Researcher: The target is an ArsR family transcriptional regulator from Geobacteraceae, and its site is a mostly helical surface.

The target sequence is MDSHKSIAHLLKILGHPIRLKILLSMVNESKSVKNISEYLGLKQTTVSKHVALLKMNGIIEGKRNSSAMHYAIINSQAKKLINSLVCNTTQTNNVI

The starting minibinder, 73 residues long, is KKKKKKKKKKKKLLKAIRSRAEALGMIYVADVIIDMIMEALDDDVDEEDIEELMDGLATFMSAVREIIEEEEQ

How do they meet?

Modeller: The binder's second and third helices cover target residues including I7, L11, L14, L81 and L85, and form salt bridges with target K12 and K21. All structures and effects here come from computational assessment of the interface, with no experimental measurement.

Researcher: With the starting design as the baseline, what does E52W/L53Y do?

Modeller: In the third helix, E52 grazes target A8 and K12, while L53 rests against target I7 and A8. The predicted effect is negative. W52 remains marginal, and Y53 keeps the leucine's contacts while hydrogen bonding to the backbone of target H4. These contacts don't explain the decline.

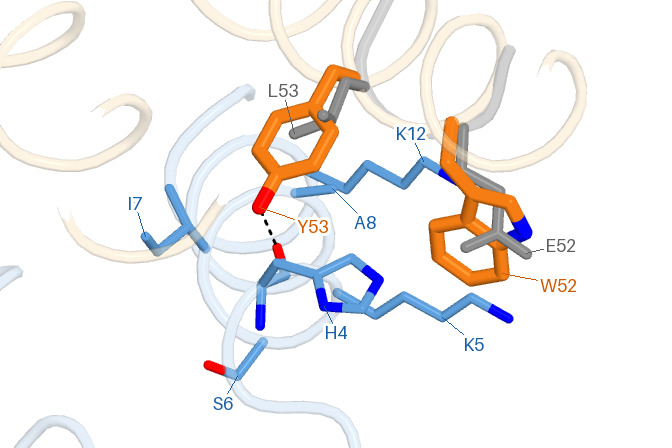
Binder mutations L53Y/E52W near target H4, I7, A8 and K12, with old side chains gray, new ones orange and target residues blue. Each close-up shows one of several predicted models, with close polar atoms joined by dashes; some don't hold up in repeat predictions, and the text doesn't count them.

Researcher: What about I33L/E70Q?

Modeller: I33, in the second helix, touches target L81; E70, in the third, forms the salt bridge with target K21. Predicted affinity is essentially unchanged, so the baseline stays. L33 also reaches target L11, and Q70 hydrogen bonds to K21. Extra packing may offset the lost charge pairing.

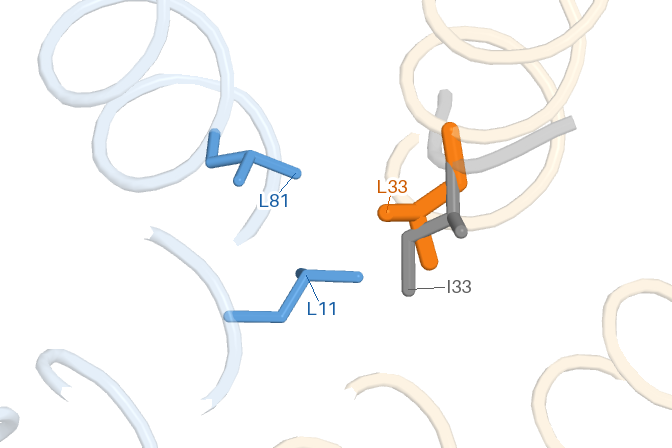
Binder mutation I33L beside target L11 and L81.

Researcher: How does V29G/D55W/A63H fare?

Modeller: V29 lies against target S84 and L85, D55 pairs with target K12, and A63 meets target G15, H16 and P17. The modelled interface deteriorates sharply, leaving no reliable pose. Histidine may crowd the target's loop, though lost valine packing or the missing salt bridge could also be responsible.

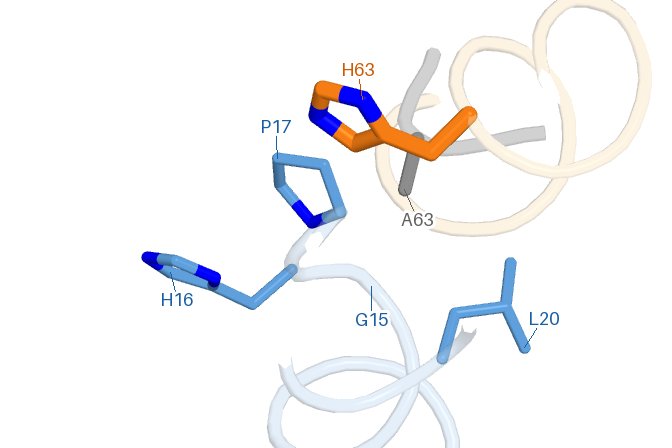
Binder mutation A63H with target G15, H16, P17 and L20.

Researcher: And M26S/A63Y/V64D?

Modeller: M26, in a binder loop, contacts target L85 and N88. A63 faces the target's G15 loop, and V64 touches target L85. This candidate is predicted to impair binding severely and cannot be placed with confidence. Plausibly, tyrosine is too large, or aspartate puts an uncompensated charge against leucine.

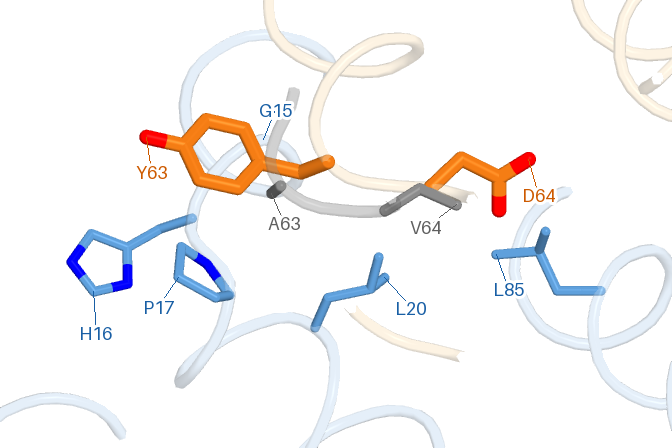
Binder mutations A63Y/V64D near target G15, H16, P17 and L85.

Researcher: What happens with E52K/I67T/E70P?

Modeller: E52 skims target A8 and K12, I67 sits against target P17, L20 and K21, and E70 pairs with that same K21. Predicted affinity is lower. T67 loses P17, P70 has no lasting contact, and binder Y28 loses its backbone hydrogen bond to target N88. Reduced packing and the lost salt bridge probably contribute, and proline may distort the helix.

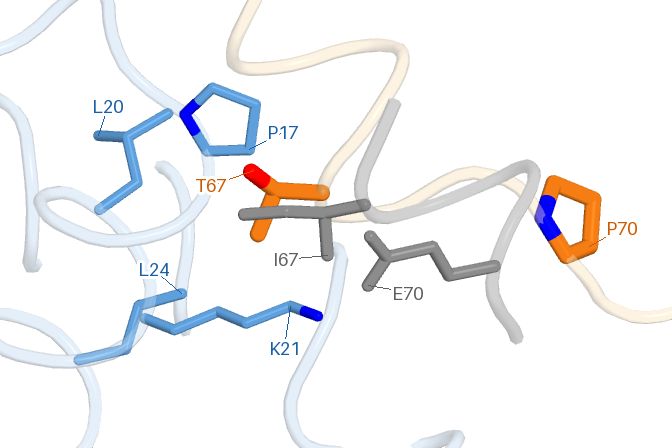
Binder mutations I67T/E70P with target P17, L20, K21 and L24.

Researcher: What does L53G/E70D do?

Modeller: L53 covers target I7 and A8, and E70 pairs with target K21. The mutations are expected to reduce affinity. D70 preserves the salt bridge, whereas G53 only brushes target A8 and L11. Glycine is the likelier cause, since it removes packing and tends to destabilize helices.

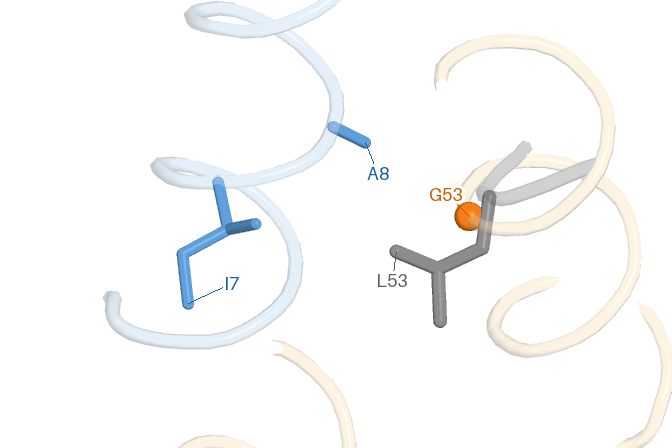
Binder mutation L53G beside target I7 and A8.

Researcher: How about K4A/M26V/I27E?

Modeller: Binder K4 has no persistent target contact, M26 touches target L85 and N88, and I27 grazes N88. The predicted effect is positive, and this candidate becomes the baseline. V26 retains only N88, while A4 and E27 add no contact. The contacts leave the gain unexplained.

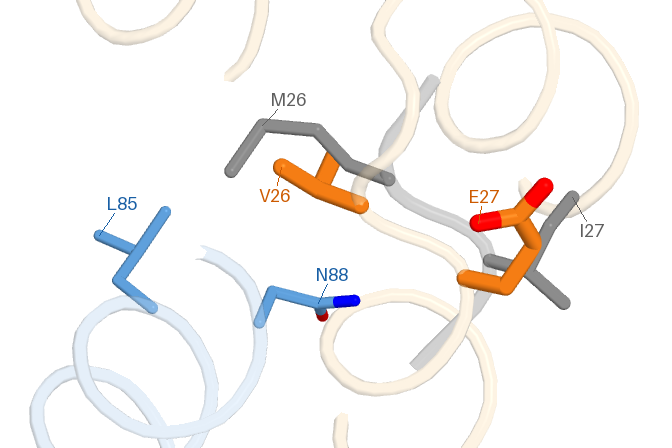
Binder mutations M26V/I27E near target L85 and N88.

Researcher: On that baseline, what comes of Y28M/I37M/G56M?

Modeller: Y28 lies along target S84, C87 and N88. I37 just reaches target I7, and G56 skims target A8, L11 and K12. The predicted effect is neutral, so none is kept. M37 and M56 make those marginal contacts firmer, but M28 loses S84 and binder D55 loses its salt bridge. Gains and losses may cancel.

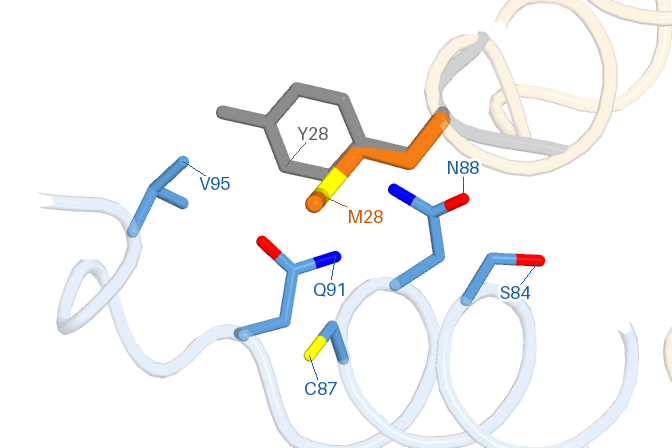
Binder mutation Y28M with target S84, C87 and N88.

Researcher: And V29Y/A63H?

Modeller: V29 contacts target S84 and L85, and A63 sits against target G15, H16 and P17. Predicted affinity is far lower, and no dependable pose emerges. Both candidates carrying H63 lose their pose, which suggests crowding, but both also mutate position 29, so the cause isn't isolated.

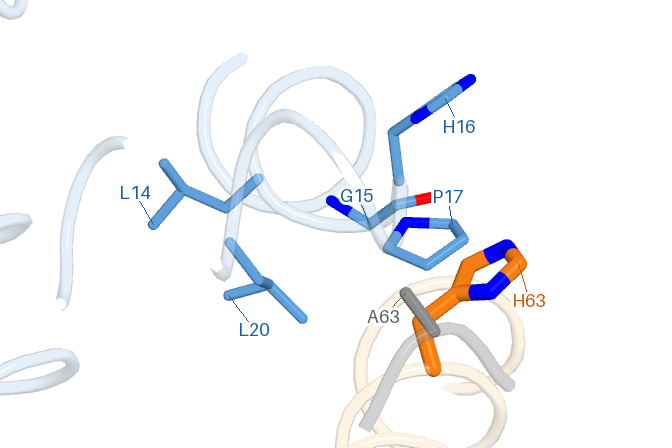
Binder mutation A63H near target L14, G15, H16 and P17.

Researcher: What is predicted for I37V/D55P/F60W?

Modeller: I37 brushes target I7, D55 pairs with target K12, and F60 nestles against target L11, L14 and L81. The predicted effect is strongly negative, with the binder's placement uncertain. Proline removes the charge and may kink the third helix, while tryptophan may be too bulky.

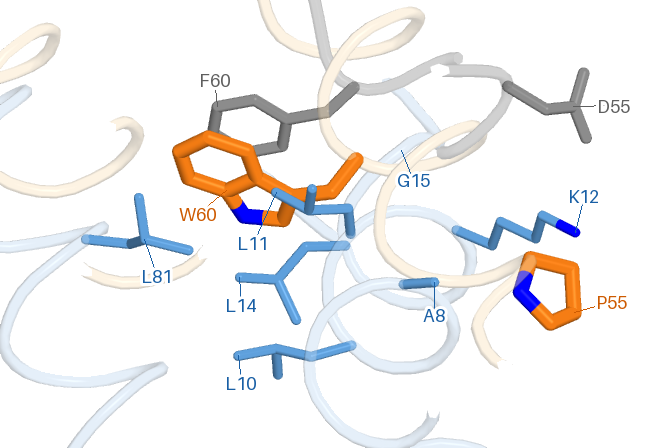
Binder mutations F60W/D55P laid onto the earlier design's pose, near target L11, K12, L14 and L81.

Researcher: How does Y28R/D49E fare?

Modeller: Y28 touches target S84, C87 and N88, with a backbone hydrogen bond to N88. D49 hydrogen bonds to target H4. The pair is predicted to improve binding and joins the baseline. E49 keeps its bond, R28 only grazes the tyrosine's partners, and binder I33 gains target L11. Glutamate may suit the helix better than aspartate, but neither mutation can be credited alone.

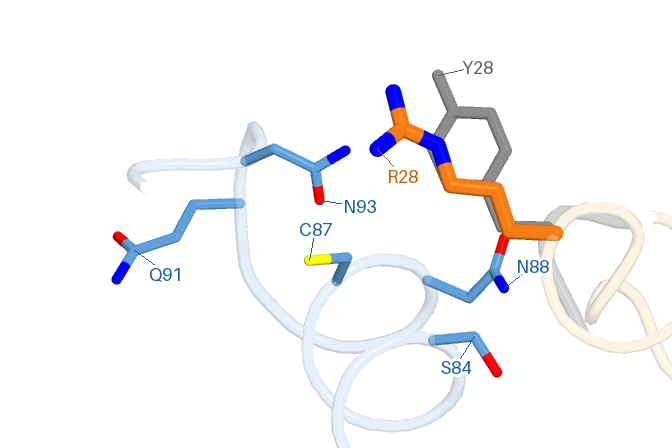
Binder mutation Y28R beside target S84, C87 and N88.

Researcher: What about L41I/F60W?

Modeller: L41, in a loop, touches target H4, and F60 now contacts target L11, L14 and G15. The modelled interface deteriorates. I41 keeps H4 and W60 adds target L81, but binder I33 loses L11, perhaps displaced by the larger ring. Since a pose survives here, tryptophan alone probably doesn't explain the result for I37V/D55P/F60W.

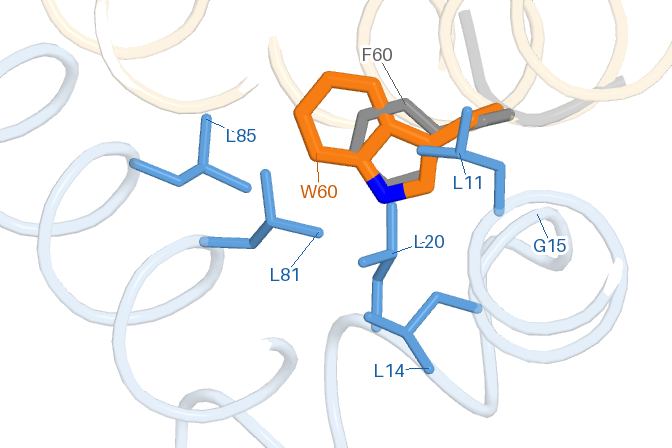
Binder mutation F60W among target L11, L14, G15 and L81.

Researcher: And M36Q/I67G/E70L?

Modeller: M36 meets target I7, Q77 and L81; I67 covers target P17, L20 and K21; E70 pairs with that lysine. This candidate is expected to reduce affinity greatly. Q36 hydrogen bonds to Q77's backbone but loses L81, G67 disengages, and L70 cannot form a salt bridge. The third helix probably loses its anchor at that end.

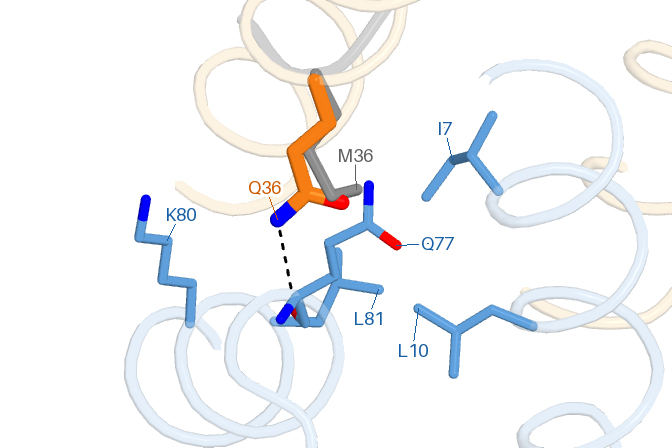
Binder mutation M36Q with target I7, Q77, K80 and L81.

Researcher: What does M38R/L57V/E71A do?

Modeller: Neither M38 nor E71 contacts the target consistently, and L57 only skims target L11. Predicted affinity is higher, making this the baseline. The new residues stay equally peripheral, but binder E52 now hydrogen bonds to target H4 and touches target K5, while some packing elsewhere is lost. A small shift in how the binder sits may be responsible.

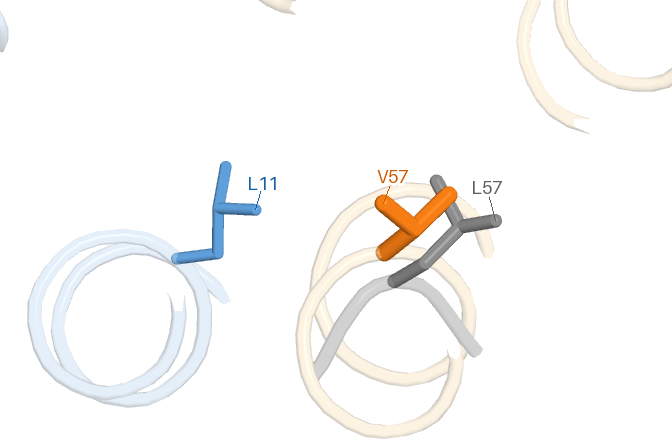
Binder mutation L57V beside target L11.

Researcher: What happens with V29L/M36I/A63G?

Modeller: V29 touches target S84 and L85, M36 meets target I7, Q77 and L81, and A63 fits against the target's G15 loop. These mutations are predicted to impair binding. I36 keeps its partners, L29 switches to L81, G63 makes only glancing contact, and binder E49 loses its hydrogen bond to target H4. Alanine's methyl group may supply packing and helix stability that glycine cannot.

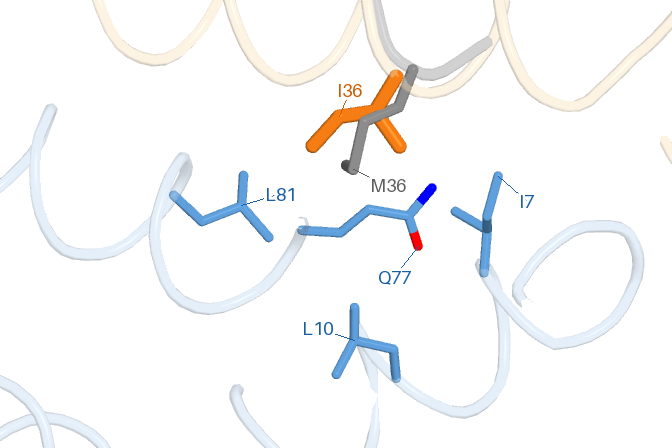
Binder mutation M36I near target I7, L10, Q77 and L81.

Researcher: How about V29I/D55S/F60L?

Modeller: V29 rests on target S84 and L85, D55 pairs with target K12, and F60 contacts target L11, L14, L20 and L81. Predicted affinity is about the same, so the baseline stays. I29 touches L81 and L85, S55 loses the salt bridge, and L60 retains most of the ring's partners. Preserved hydrophobic packing seems sufficient here.

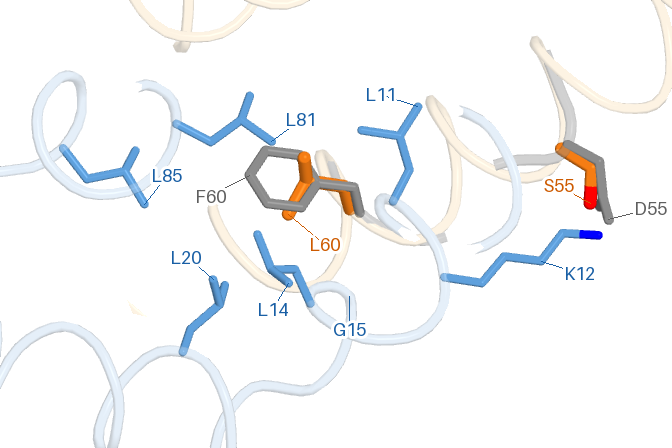
Binder mutations F60L/D55S with target L11, K12, L14 and L20.

Researcher: Which design is best overall?

Modeller: The one combining K4A/M26V/I27E, Y28R/D49E and M38R/L57V/E71A. Its predicted affinity is far higher than the starting design's, and its interface is modelled with confidence.

Its sequence is KKKAKKKKKKKKLLKAIRSRAEALGVERVADVIIDMIREALDDDVDEEEIEELMDGVATFMSAVREIIEEAEQ

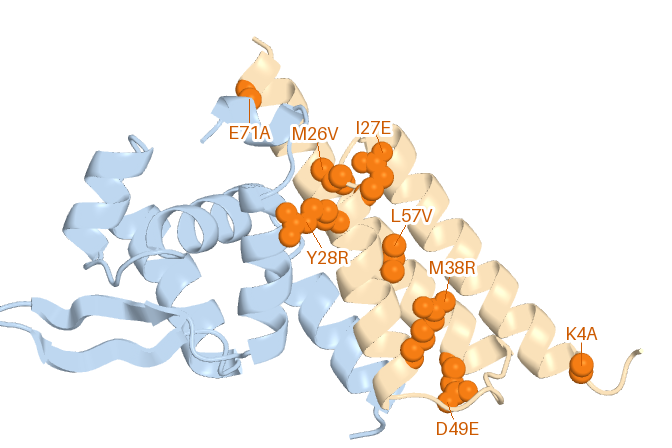
The final complex, with the target pale blue, the binder pale orange and side chains that differ from the start as orange spheres.

Researcher: What does this target want from a binder?

Modeller: The predictions favor a hydrophobic face with closely fitted side chains. On the binder's second helix, V29, V32, I33 and M36 cover the region around target L81 and L85. On the third, L53 meets target I7, F60 meets target L11 and L14, V64 meets target L85, and I67 meets target P17 and L20. Alanine appears to suit position 63, facing the target's loop. Isoleucine at 29 and leucine at 33 or 60 are tolerated in the combinations tried.

At the edges, the favored design places E49 and E52 by target H4, D55 by target K12 and E70 by target K21, although each salt bridge is lost in a neutral candidate. The predicted gains come from peripheral mutations that leave the central residues in place.

Because mutations come in groups, individual rules remain inferences. The predictions argue against glycine or proline in the contacting helices, large rings at 29 or 63, tryptophan at 60 and charge at 64.